Interviewer: The target is translation initiation factor 1A: MGGRKPRGRGRSRGKGKKKGARPQLSKEEERRRIRMPRESEGEVLGVVLGLMGGSRMKVACKDGKERMCRIPGKLRNRVWVREGDVVIVRKWEIEGDKKGDVIWRYWPLQARILKEEGHI

The starting design is a 77-residue minibinder: QLREAIKAGLSPAELEEFELLELLDEMRPEFAYMKRQGFKFDEDEEDEEEDGAFSGKYMRAMYELSLSLKRKFGLPQ

Co-folded model of the target and the binder:
Amino acid sequence: MGGRKPRGRGRSRGKGKKKGARPQLSKEEERRRIRMPRESEGEVLGVVLGLMGGSRMKVACKDGKERMCRIPGKLRNRVWVREGDVVIVRKWEIEGDKKGDVIWRYWPLQARILKEEGHI
Amino acid sequence: QLREAIKAGLSPAELEEFELLELLDEMRPEFAYMKRQGFKFDEDEEDEEEDGAFSGKYMRAMYELSLSLKRKFGLPQ
Repeated sequence: MGGRKPRGRGRSRGKGKKKGARPQLSKEEERRRIRMPRESEGEVLGVVLGLMGGSRMKVACKDGKERMCRIPGKLRNRVWVREGDVVIVRKWEIEGDKKGDVIWRYWPLQARILKEEGHI
Repeated sequence: QLREAIKAGLSPAELEEFELLELLDEMRPEFAYMKRQGFKFDEDEEDEEEDGAFSGKYMRAMYELSLSLKRKFGLPQ
């Protein structure tokens, strides 16, 4: 009978890595969210020069080339791109020096961070 | 002019927050769209890493921050 006096039960059960219930918008957290272009996948940073209608726009890309770009259909109704926005362009396989898809748009805080870090 | 007068009286830390508010103001069309979706800023999608700039949770957080900063600086909503 007995054997019910367990003591010294370890309480250093791993400390749970509990994140807050909602992400905080800080410069440090925002930097973590910045997606950088993947050069191996043909991605390049760019700045929107002007809108041409029909989800088309001209983009001045960091590799020195100006491209006519489109927003892919899955993003078309959820993305608003304006003149001056910083974007990621995926070059087309054919005519990639002249054409691409806009696959990412940075909001102004992210664009400011990219400028401060010298990426554009 | 009201914004310039407000900025002139701010500490450096407050000025940084005010400048963040100015960046958030550029997102007003996106905020209006998300509100028009019936106040469902949190979609059931969990692709935050792939669609970070398009996440409903993220847009809601930005919107709520903009309201908080406008209230802090006495600006209209």

Where do they meet?

Designer: Binder helix 2 lies across the target's W107, P108 and L109 and reaches W80, with salt bridges to nearby arginines. A binder loop meets target R78 and V79, and helix 3 covers target L25 and W107. These structures and all the outcomes are a model's plausible estimates, not measurements.

Interviewer: What happens in the first trial, Y33T with F54D?

Designer: Binder Y33 rests on target W80, while F54 contacts target V79 and makes a backbone hydrogen bond to R78. The variant is predicted to bind far worse, with no reliable pose. Losing aromatic packing at either position could explain it.

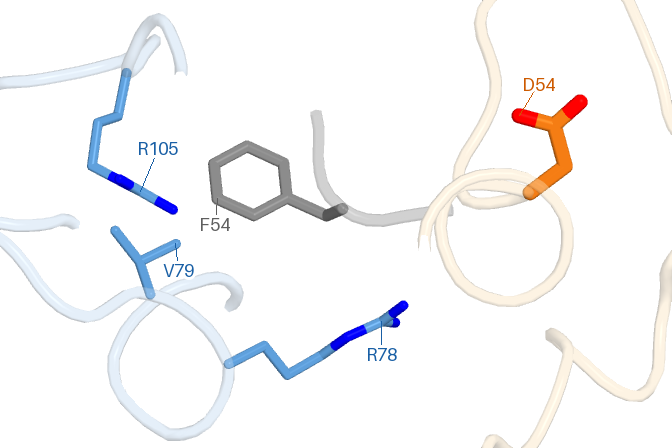
Binder F54D near target R78, V79 and R105, overlaid on the earlier pose, with the old side chain gray, the new orange and target residues blue. Each close-up shows one of several predicted models, with close polar atoms joined by dashes; the text follows the consensus of the predictions, so the two can differ.

Interviewer: And E50Y with M62Y?

Designer: Binder E50 grazes target W104, and M62 sits against target L25 and W107. This pair is predicted to bind worse, and its placement is uncertain. A rigid ring may fit poorly where methionine can bend, though E50Y could also contribute.

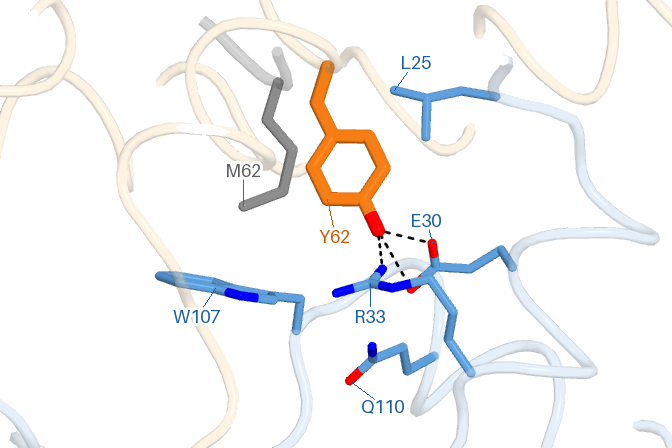
Binder M62Y among target L25, R33 and W107.

Interviewer: What about A53P with F54Y?

Designer: In the binder loop, A53 brushes target W104, beside F54 on target R78 and V79. The prediction is that it binds worse. No clear pose emerges, so I can't separate loop stiffening from the added hydroxyl.

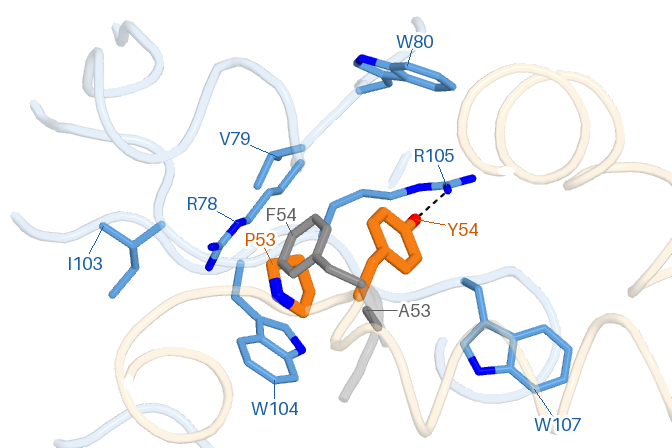
Binder A53P and F54Y near target R78, V79 and W104.

Interviewer: How do M27W and G52W fare?

Designer: Binder M27 lies against target W107 and P108, and G52 just reaches target W104. With both tryptophans, the design is predicted to bind worse. Its contacts are unresolved, but crowding or lost glycine flexibility is plausible.

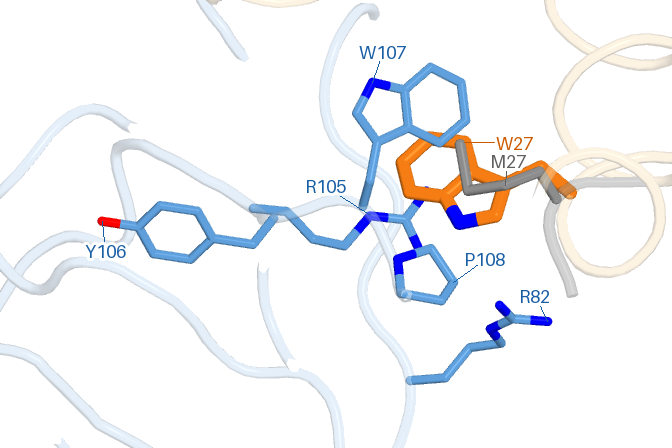
Binder M27W beside target R105, W107 and P108.

Interviewer: And E30H with E50P?

Designer: Binder E30 leans on target W80 and forms salt bridges with R82 and R105; binder E50 skims target W104. This variant is predicted to bind worse and has no dependable pose. Histidine lacks the negative charge that presumably suits those arginines, and proline may constrain the loop.

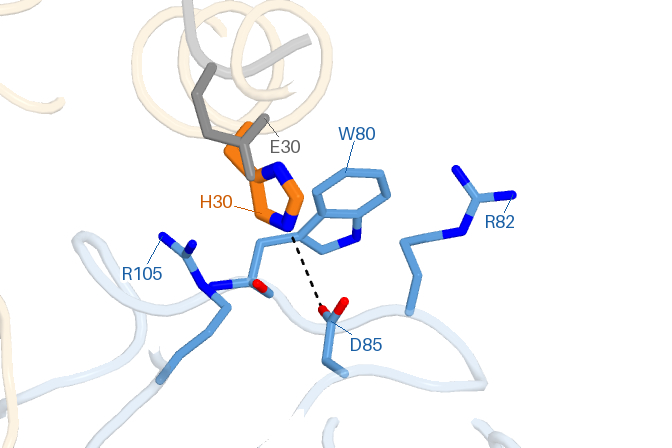
Binder E30H with target W80, R82 and R105.

Interviewer: What does A32E do alongside A53P?

Designer: Binder A32, in helix 2, has no lasting target contact, and A53 only grazes target W104. The combination is predicted to bind worse, without a settled pose. The contacts don't explain why.

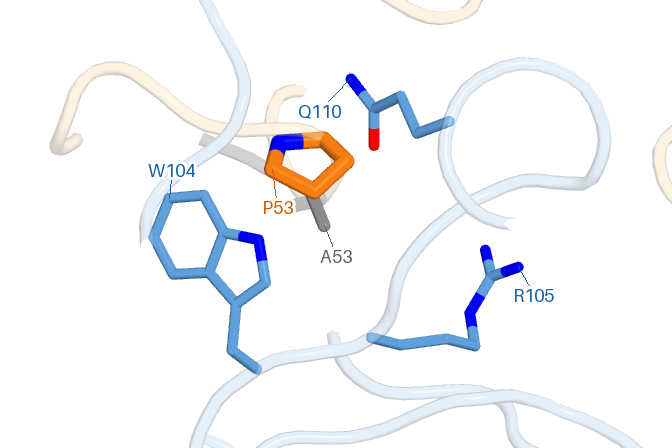
Binder A53P near target W104, R105 and Q110.

Interviewer: How about L23Y with F54E?

Designer: Binder L23 covers target P108 and L109, while F54 meets target R78 and V79. The result is predicted to bind far worse and can't be placed reliably. As in the first trial, an acid replaces the loop's phenylalanine, suggesting a need for nonpolar contact, but neither trial isolates it.

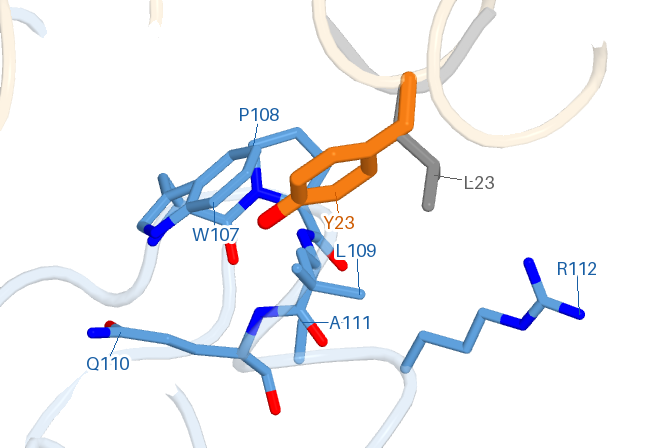
Binder L23Y overlaid on the earlier pose, near target P108, L109 and R112.

Interviewer: And L23R with R60L?

Designer: Binder L23 sits on that same target patch, P108 and L109, whereas R60 in helix 3 has no steady partner on the target. This too is predicted to bind far worse, with no trustworthy pose. Arginine may be unwelcome on a nonpolar patch near target R112, although R60L might disturb the binder itself.

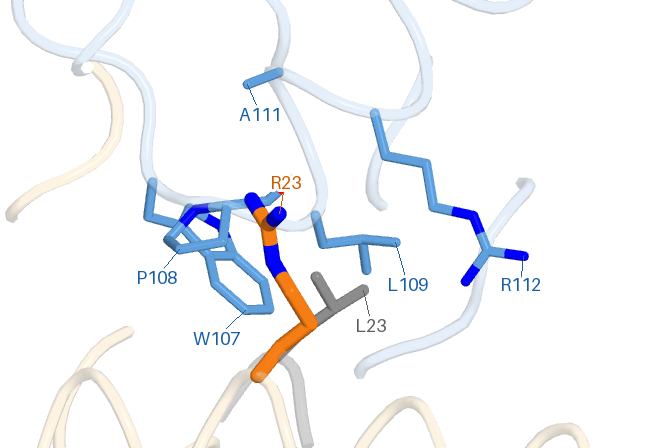
Binder L23R overlaid on the earlier pose, beside target P108, L109 and R112.

Interviewer: What comes of E26I with A53K?

Designer: Binder E26 touches target P108 and makes a backbone hydrogen bond to R82; binder A53 lies at the edge of target W104. The pair is predicted to bind worse. The pose is unclear, but both substitutions make the binder less negative, which may suit this arginine-rich site poorly.

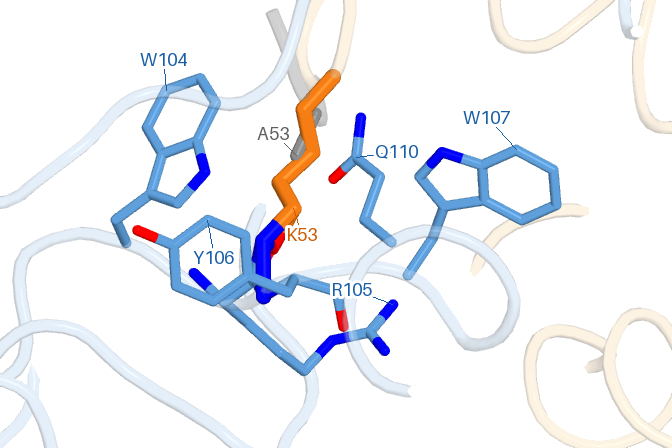
Binder A53K near target W104, R105 and W107.

Interviewer: And D51N with A61Q?

Designer: Binder D51, in the loop, brushes target W104, and A61 in helix 3 brushes target P23. This variant is predicted to bind better and becomes the working design. N51 only grazes target L75 and V79, and Q61 target Q24, but the pose shifts. Binder E48 gains a salt bridge to target R33 and packing on W104, while binder E49 meets target R35. The benefit may come from that rearrangement, and either substitution could be responsible.

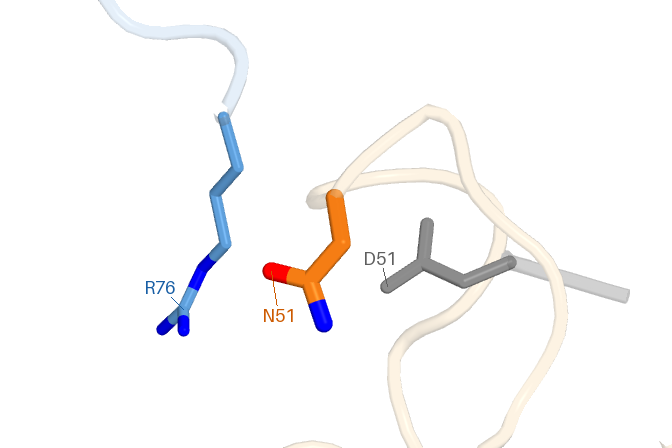
Binder D51N near target R76, with the old binder overlaid on the new pose.

Interviewer: On that design, what does E49R do?

Designer: Binder E49 now lies against target R35, forming salt bridges with it and R38. With this substitution alone, the design is predicted to bind far worse. No convincing pose remains, probably because reversing the charge turns attraction into repulsion.

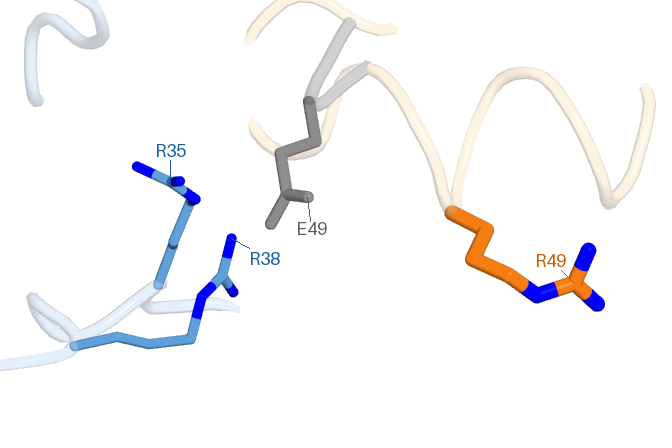
Binder E49R overlaid on the earlier pose, by target R35 and R38.

Interviewer: What about E30V with Q61A?

Designer: Binder E30 still engages target W80, R82 and R105, and Q61 lightly touches target Q24. The variant is predicted to bind far worse, its position uncertain. Valine, like histidine, can't supply the acid for those salt bridges, though undoing Q61 may add to the loss.

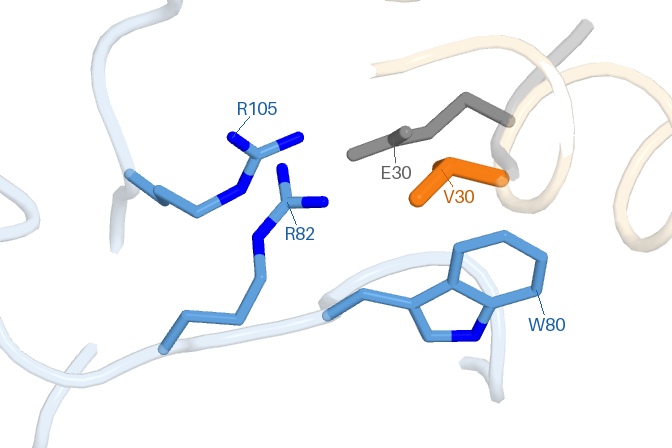
Binder E30V overlaid on the earlier pose, among target W80, R82 and R105.

Interviewer: And E50F alone?

Designer: Binder E50 makes only glancing contact with target L75. The substituted design is predicted to bind worse. F50 nestles against target K74, L75 and I103, and binder F54 gains target R105. However, binder E48 loses its hold on target R33 and W104, and binder E49 its packing on target R35. The new packing apparently costs more elsewhere in the loop than it returns.

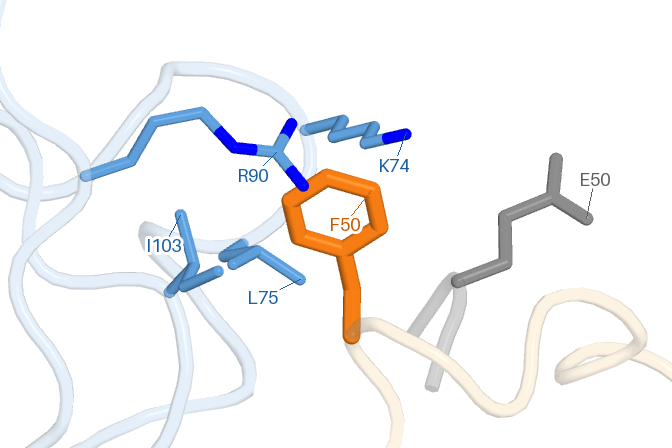
Binder E50F with target K74, L75 and I103.

Interviewer: How does F41D with Q61A fare?

Designer: Binder F41, in the loop, has no consistent target contact, and Q61 skims target Q24. This pair is predicted to bind worse. D41 just reaches target R78 and A61 rests on target P23, but binder E48 loses its packing on target W104, and E49 its packing and salt bridge with target R35. Again, a disturbed acidic loop may be the cause.

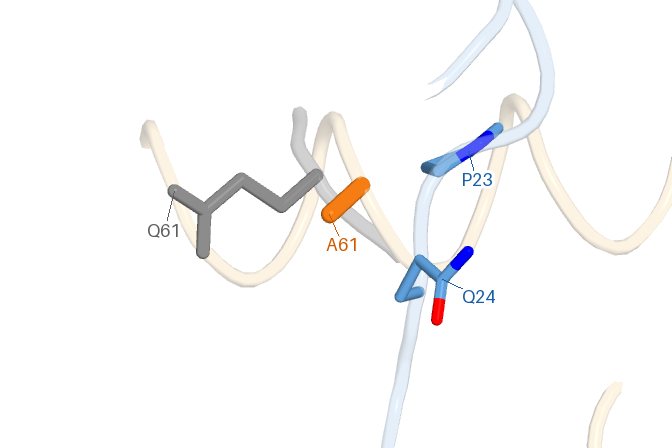
Binder Q61A beside target P23 and Q24.

Interviewer: What about L65K?

Designer: Binder L65, in helix 3, lies against target L25. The lysine version is predicted to bind better, so it joins N51 and Q61 in the working design. K65 keeps that contact, and binder L24 now reaches target L25 too. Lysine's hydrocarbon stem may preserve the packing while its charged tip faces water.

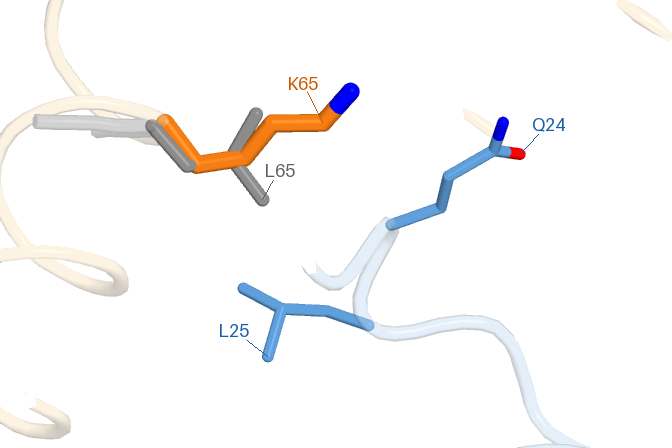
Binder L65K beside target Q24 and L25.

Interviewer: And L23M with A53P?

Designer: In the working design, L23 contacts target P108, L109 and R112, and A53 rests on target R78. The variant is predicted to bind better, and both substitutions stay. M23 keeps the same partners, while P53 settles against target V79 and W104. Binder L20 gains target W107, F54 trades target W104 for R105, and binder Y58 adds a hydrogen bond to target Q110. Binder M27 loses target P108, and binder E48 its salt bridge to target R33.

Flexible methionine may ease this adjustment while proline shapes the loop. Since A53P also appears in variants predicted to bind worse, any benefit from it may depend on the surrounding sequence.

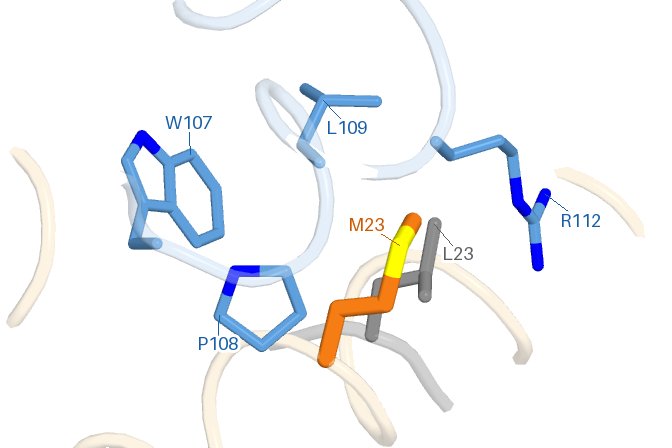
Binder L23M among target P108, L109 and R112.

Interviewer: Which design is best overall?

Designer: That one, carrying L23M, D51N, A53P, A61Q and L65K. It is predicted to bind far better than the start, with a confidently modelled interface. Its sequence is: QLREAIKAGLSPAELEEFELLEMLDEMRPEFAYMKRQGFKFDEDEEDEEENGPFSGKYMRQMYEKSLSLKRKFGLPQ

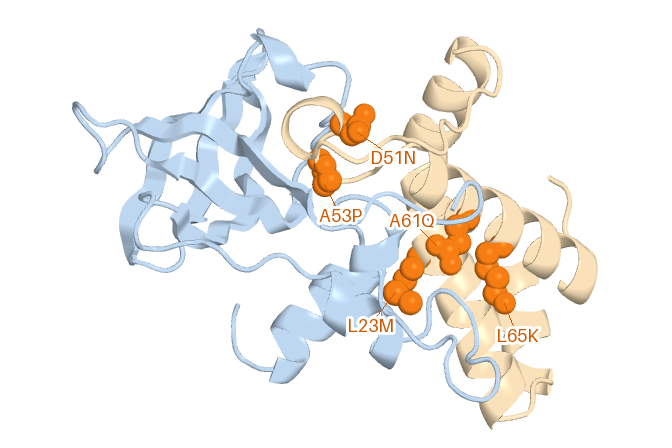
The whole final complex, with the target pale blue, the binder pale orange and side chains that differ from the start as orange spheres.

Interviewer: So what does this target want from a binder?

Designer: The predictions favor nonpolar side chains at binder positions 20, 23, 24, 27 and 62, around target W107, P108 and L109. They favor binder aromatics too: Y33 on target W80, F54 on target R105 and W107, and Y58 hydrogen bonding to target E30, W107 and Q110. Acids suit the arginines, with binder E19 facing target R112, binder E30 facing target R82 and R105, and an acid kept at binder position 49. Against target L25, long polar side chains at binder positions 61 and 65 serve well.

The clearest things to avoid are a positive charge at binder position 49 and an aromatic at 50. Less certainly, because those substitutions come in pairs, the predictions disfavor an acid at 54, losing the acid at 30, arginine at 23, and bulky rings at 23, 27 or 62.